# Shaping a minibinder against a DUF7344 protein

The target is a DUF7344 domain-containing protein from Halomicroarcula marina, possibly just one domain of it.

Target sequence: MSHDAAEETVAERPKCVWDDQTLSLLASARRRTVVAVLAEAADTTHTLDSLAARVAEREAVDGGEDVPTHRVTADLHHVHLPKLDAAGVLEYDSDQRTVVARETARLESLLDVF

Starting minibinder, 79 residues: SRARRRALAEQMLSFYELIEGSPNKAEAKRFFNEAFQALSDGRPPDFESYRAFFEKDPELMQIYESFAGLAREFLALRR

Co-folded model of the target and the binder:
């Protein structure tokens, strides 16, 4: 029954690091920036507004265009935070506009493997 | 350098976003899954096996060729 032992070990881990969900989550430069900001932060809880400001600042430093923070805020609120929440990377309460980091450090570390 | 390799990997990941809206995307996704695994292992993606699929659509082919150029540069930096 060595096959069962191997299956149990495999069942405790994702089968493929670079599966469709992971690639989809990491495909957006903005989502990668959100994850990086959260993984580097000392606090696990953030407001949407504070997160958007830090993302906009990071994107400007990385050579991006100067995007108004309110446009970043809208994009995070409507597109990116719901997607990251659905994947379990963070918890986003859209009513309270609060973000709680969960698997952000783990996801960020996948990019360090390269 | 490590920073440059990461920047190339991020550029390549951005191409995955471009294919998510295209028709018949299952084959393209399989290519990218296999390609990123190969790159993380230090191996070249299997471009030849997937060329016929990407050639069917000029926009997909442009993505495929751009990705191949980035992958080649990425692999060269770790020599």
């Amino acid at each position: 029954m060595s096959h069962d032992a191997a299956e149990e070990t495999v069942a405790e881990r994702p089968k493929c690091v670079w599966d469709d969900q992971t690639l989809s989550l990491l495909a957006s430069a903005r989502r990668r920036t959100v994850v990086a900001v959260l993984a580097e932060a000392a606090d696990t809880t953030h407001t949407l507004d504070s997160l958007a400001a830090r993302v906009a600042e990071r994107e400007a430093v990385d050579g991006g265009e100067d995007v108004p923070t309110h446009r970043v805020t809208a994009d995070l609120h409507h597109v990116h935070l719901p997607k990251l929440d659905a994947a379990g990377v963070l918890e986003y309460d859209s009513d309270q506009r609060t973000v709680v980091a969960r698997e952000t450090a783990r996801l960020e570390s996948l990019l360090d493997v390269f | 350098s490590r920073a440059r390799r990461r920047a190339l990997a991020e550029q390549m990941l951005s191409f995955y976003e471009l294919i998510e809206g295209s028709p018949n995307k299952a084959e393209a996704k399989r290519f990218f899954n296999e390609a990123f695994q190969a790159l993380s292992d230090g191996r070249p993606p299997d471009f030849e096996s997937y060329r016929a699929f990407f050639e069917k659509d000029p926009e997909l082919m442009q993505i495929y060729e751009s990705f191949a150029g980035l992958a080649r540069e990425f692999l060269a930096l770790r020599r």

The site on the target mixes hydrophobic side chains, including Trp18, Leu23, Leu111 and Phe114, with charged ones such as Asp20, Arg32, Glu108 and Asp112.

Each round makes one substitution in the parent sequence, the best binder so far. Every structure and outcome here reflects how a prediction model sees the interface, with nothing measured in a lab.

## Helix 1 and its neighbor, helix 2

Problem: Binder Tyr16 rests against target Leu23, Ser24 and Ala27. What does Y16L do?

Solution: Predicted binding is much weaker. Leucine keeps Leu23 and Ala27 but loses Ser24, as does binder Glu20, which had a hydrogen bond there. The larger ring probably covers this surface better.

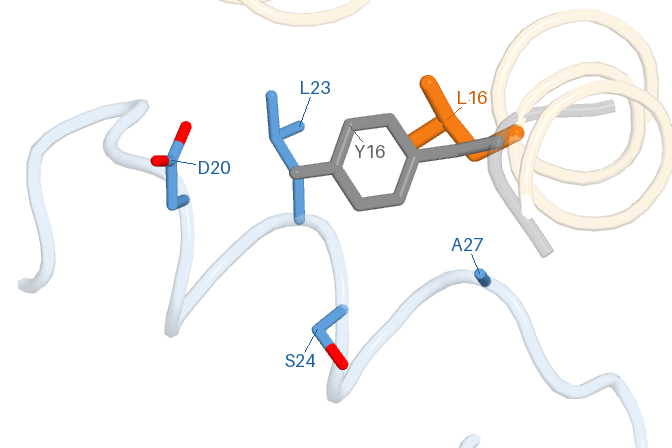
Y16L beside target Asp20, Leu23, Ser24 and Ala27, with the old side chain gray, the new one orange and target residues blue. Throughout, dashed lines are the polar contacts of just the one model drawn; the text goes by what most predictions agree on, which may be fewer bonds.

Problem: Binder Ser40 only grazes target Trp18, Val113 and Phe114. How does S40I fare?

Solution: It makes predicted binding much weaker. Isoleucine settles against Trp18 and Phe114, but binder Phe36 loses Trp18, suggesting that the added bulk displaces a neighbor.

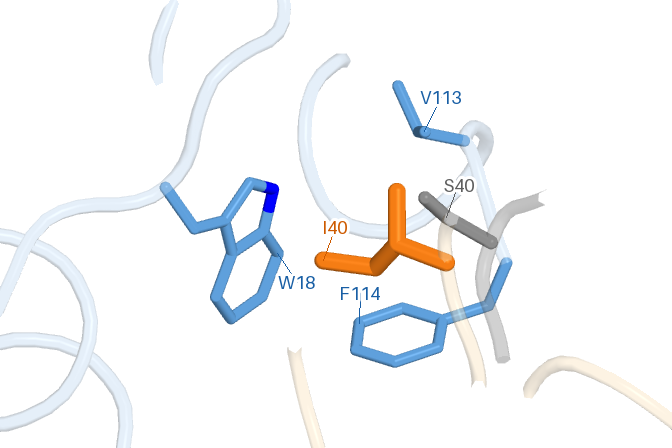
S40I with target Trp18, Val113 and Phe114.

Problem: Binder Arg6 forms salt bridges with target Glu108 and Asp112 and touches Leu111. What follows from R6W?

Solution: Much weaker binding is predicted. Tryptophan touches target Arg32 and Leu111, but both salt bridges vanish. Packing apparently cannot replace a positive charge facing two acids.

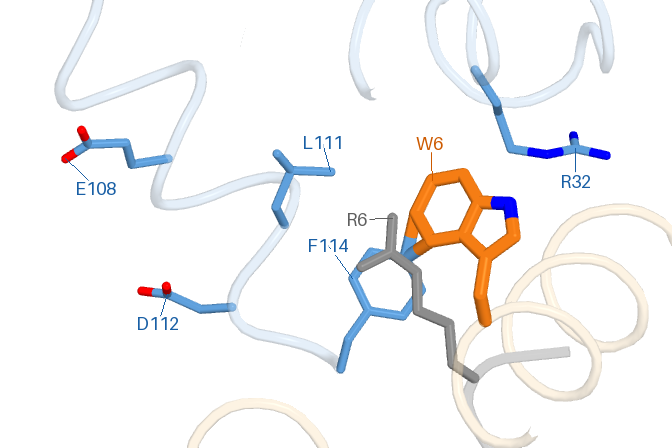
R6W among target Arg32, Glu108, Leu111 and Asp112.

Problem: Y16E puts an acid where the binder's ring meets target Leu23, Ser24 and Ala27. What happens?

Solution: Predicted binding is far weaker. Of those three contacts, only Leu23 survives. Since leucine also fell short, the ring's size and shape likely matter, beyond any cost of the charge.

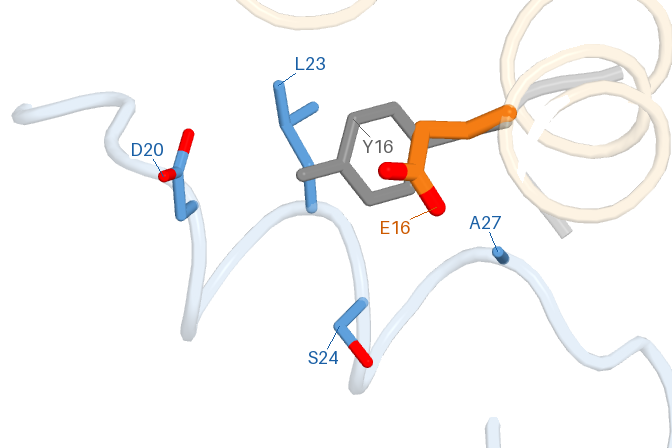
Y16E near target Asp20, Leu23, Ser24 and Ala27.

Problem: Binder Glu10 holds target Arg32 through packing, a salt bridge and a backbone hydrogen bond. What does E10Y bring?

Solution: Predicted binding weakens. Tyrosine lies against target Arg32 and Leu111, but both polar links disappear, which probably outweighs the added packing.

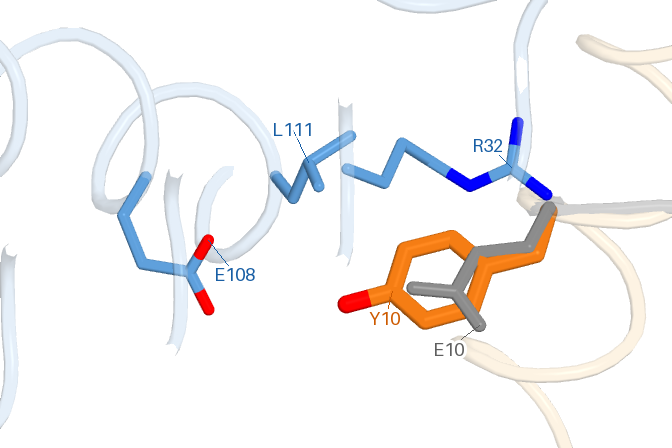
E10Y with target Arg32, Glu108 and Leu111.

Problem: Binder Phe36 sits among target Trp18, Leu23 and Phe114. What is the effect of adding a hydroxyl with F36Y?

Solution: The model predicts much weaker binding. All three contacts remain, although binder Asn33 loses target Asp19. The contacts explain little, but burying a polar group among hydrophobic ones may be costly.

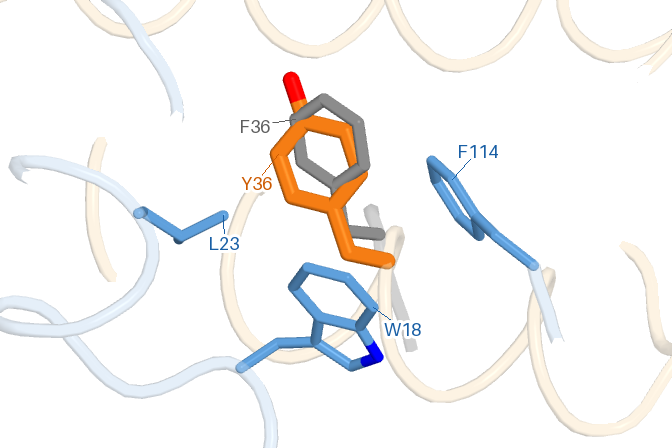
F36Y among target Trp18, Leu23 and Phe114.

Problem: E10W replaces the binder's acidic partner for target Arg32 with the largest aromatic side chain. How does it compare?

Solution: Predicted binding is much weaker. Tryptophan keeps the backbone hydrogen bond and reaches target Leu111, which binder Arg6 now misses. Both aromatics tried here forfeit the salt bridge, a plausible shared cause.

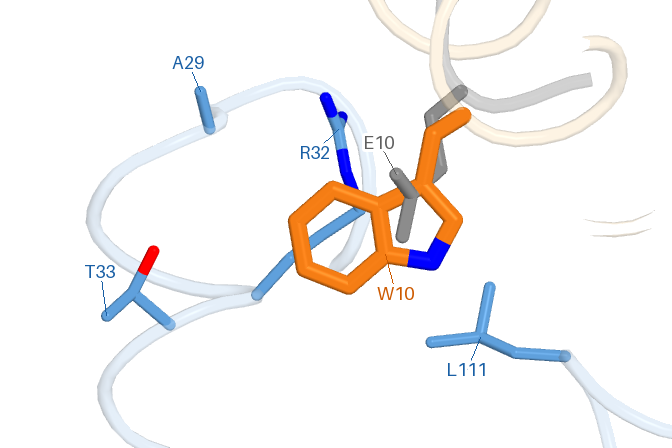
E10W near target Ala29, Arg32, Thr33 and Leu111.

Problem: Binder Arg5 makes only glancing contact with target Phe114. What comes of R5Y?

Solution: Binding is predicted to be far weaker. Yet tyrosine lies against Phe114 and hydrogen bonds to its backbone, and contacts appear elsewhere too. These gains leave the result unexplained.

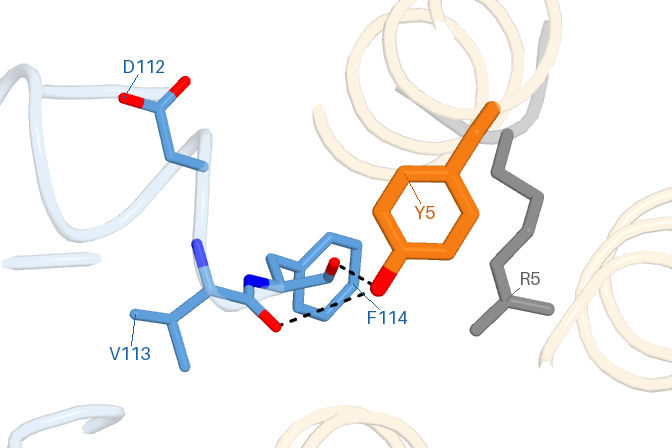
R5Y beside target Asp112, Val113 and Phe114.

## Along the face of helix 2

Problem: Binder Asn33 touches target Asp19 and hydrogen bonds to Asp20. What does N33V change?

Solution: Predicted binding is about the same, so the starting design remains the parent sequence. Valine touches target Asp19, Asp20 and Leu23, perhaps trading the hydrogen bond evenly for packing.

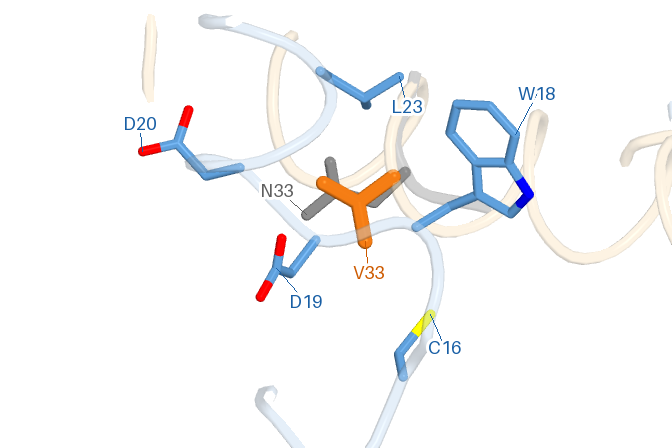
N33V with target Trp18, Asp19, Asp20 and Leu23.

Problem: N33Q lengthens the same binder side chain, next to target Asp19 and Asp20, by one carbon. What is the result?

Solution: Predicted binding is stronger, and N33Q joins the parent sequence. Glutamine touches target Asp19, Asp20 and Leu23, while binder Ser40 gains target Trp18 and two helix 1 contacts lapse. Valine reached the same three residues, so glutamine's advantage may be a longer, polar side chain that better suits the acidic surroundings.

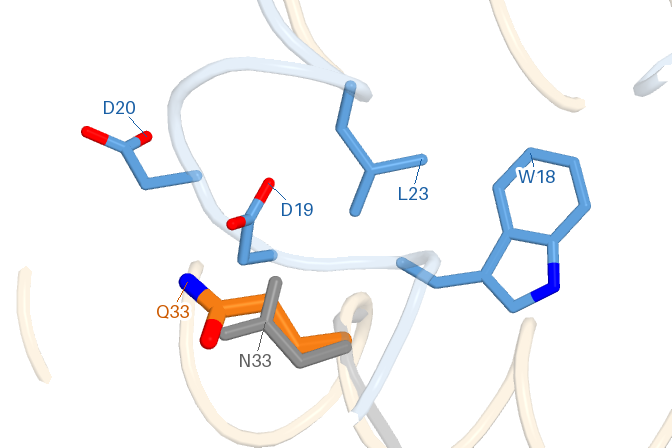
N33Q with target Trp18, Asp19, Asp20 and Leu23.

Problem: Binder Phe32 just brushes target Leu23. How does F32V turn out?

Solution: Weaker binding is predicted. Valine brushes Leu23 too, so direct contacts offer no explanation. The ring may instead support the binder's own fold.

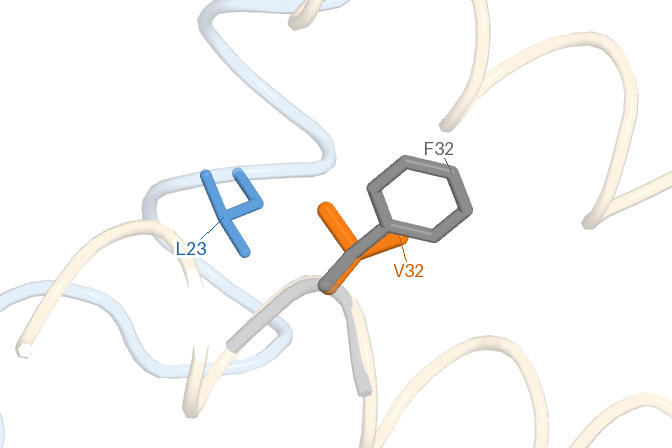
F32V near target Leu23.

## Around target Phe114 and Trp18

Problem: Binder Leu39 leans on target Phe114 in the parent sequence. What does L39K do?

Solution: Predicted binding becomes much weaker. Lysine finds no lasting partner on the target, and binder Ser40 loses target Trp18 and Phe114. A charge probably unsettles this hydrophobic cluster, despite new hydrogen bonds from binder Gln37 to the target backbone.

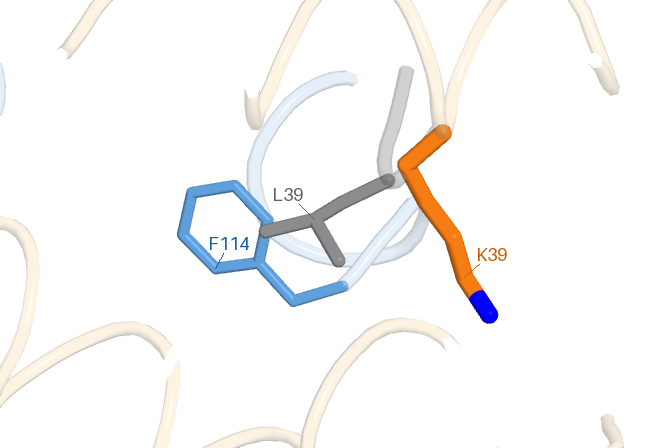
L39K beside target Phe114.

Problem: Binder Phe74, on helix 4, also meets target Phe114. What happens with F74L?

Solution: Predicted binding strengthens, and the parent sequence now carries N33Q/F74L. Leucine keeps the contact, while binder Arg78 gains hydrogen bonds to the backbone of target Val113 and Phe114. The smaller side chain may let the target's tail settle within the arginine's reach.

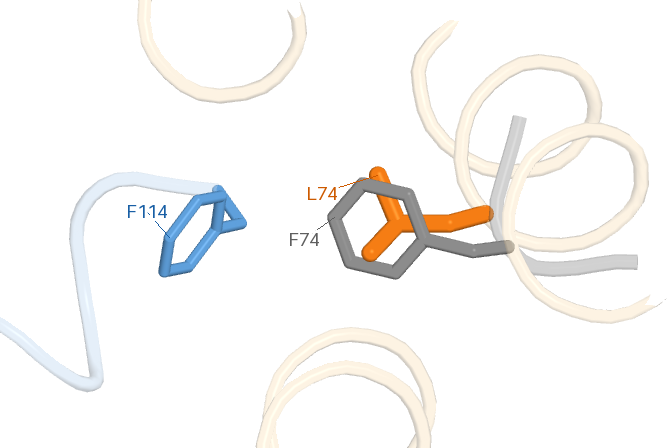
F74L beside target Phe114.

Problem: Binder Gln37 lies against target Trp18. What is the effect of Q37A?

Solution: Predicted binding is essentially unchanged, and the parent sequence keeps glutamine. Alanine only skims target Cys16 and Trp18, suggesting that the original contact contributes little.

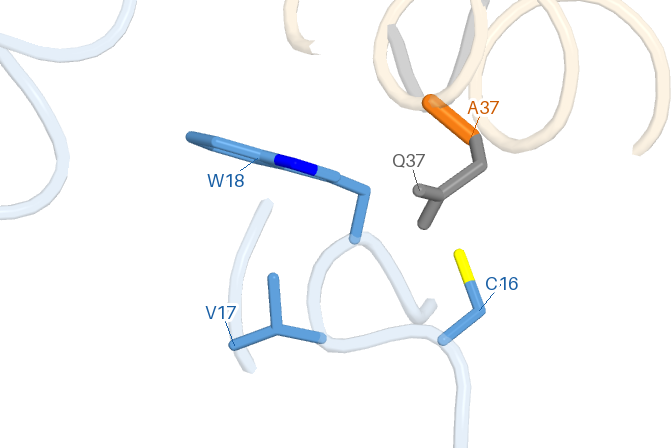
Q37A near target Cys16, Val17 and Trp18.

Problem: F36A removes the binder ring that touches target Trp18, Leu23 and Phe114. How does it fare?

Solution: Predicted binding is weaker. Alanine still meets Trp18 and Phe114 but no longer reaches Leu23, probably leaving the space underfilled.

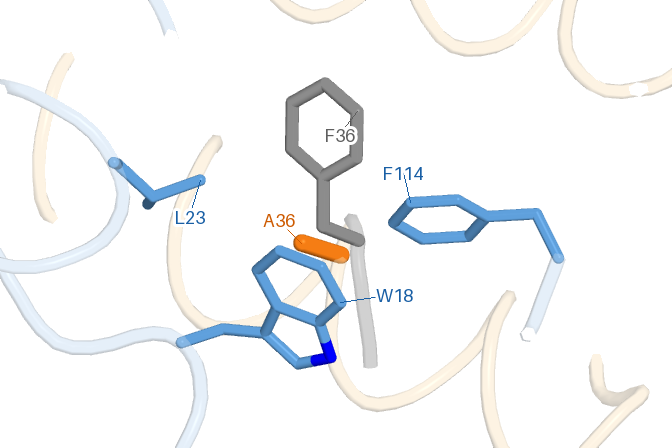
F36A among target Trp18, Leu23 and Phe114.

Problem: F36I swaps that ring for a branched hydrocarbon facing the same three target residues. What follows?

Solution: Predicted binding holds about level, and the parent sequence stays as it is. Isoleucine keeps all three contacts, though two are lost elsewhere. Taken with tyrosine and alanine, this suggests that nonpolar bulk matters more here than aromaticity.

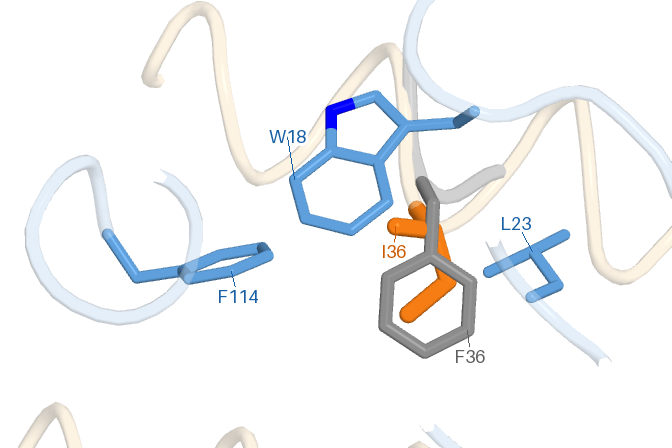
F36I among target Trp18, Leu23 and Phe114.

## The whole interface

The best design carries N33Q/F74L, and its predicted binding is stronger than that of the start.

Final sequence: SRARRRALAEQMLSFYELIEGSPNKAEAKRFFQEAFQALSDGRPPDFESYRAFFEKDPELMQIYESFAGLARELLALRR

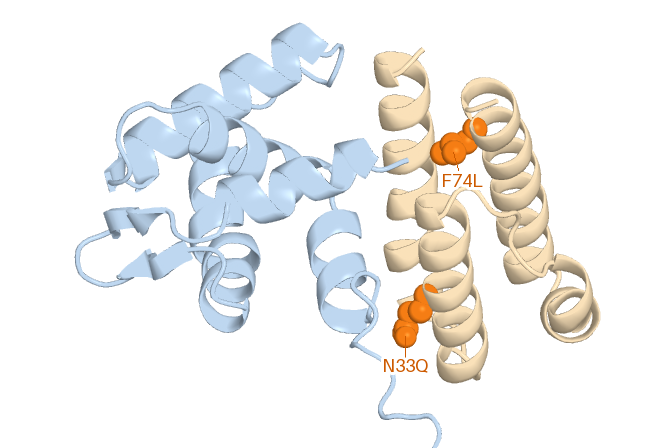
The final complex, with the target pale blue, the binder pale orange and the N33Q/F74L side chains as orange spheres.

The predictions favor nonpolar side chains around target Trp18, Leu23 and Phe114: phenylalanine or isoleucine at binder position 36, and leucine at 39 and 74. Nearby, they prefer tyrosine at 16, glutamine at 33, a small serine at 40 and phenylalanine at 32, while position 37 tolerates alanine.

Around that core, they favor complementary polar groups. Binder Arg6 pairs with target Glu108 and Asp112, and binder Arg5 and Arg78 hydrogen bond to the backbone of the target's tail. Binder Glu10 is preferred opposite target Arg32, although the final model shows only packing there.

The predictions argue against large aromatics at binder positions 5, 6 and 10, a hydroxyl at 36, a positive charge at 39, branched bulk at 40, and sharply trimming the side chains at 16, 32 or 36. Extra contacts alone are a poor guide, since several substitutions add them and still weaken predicted binding.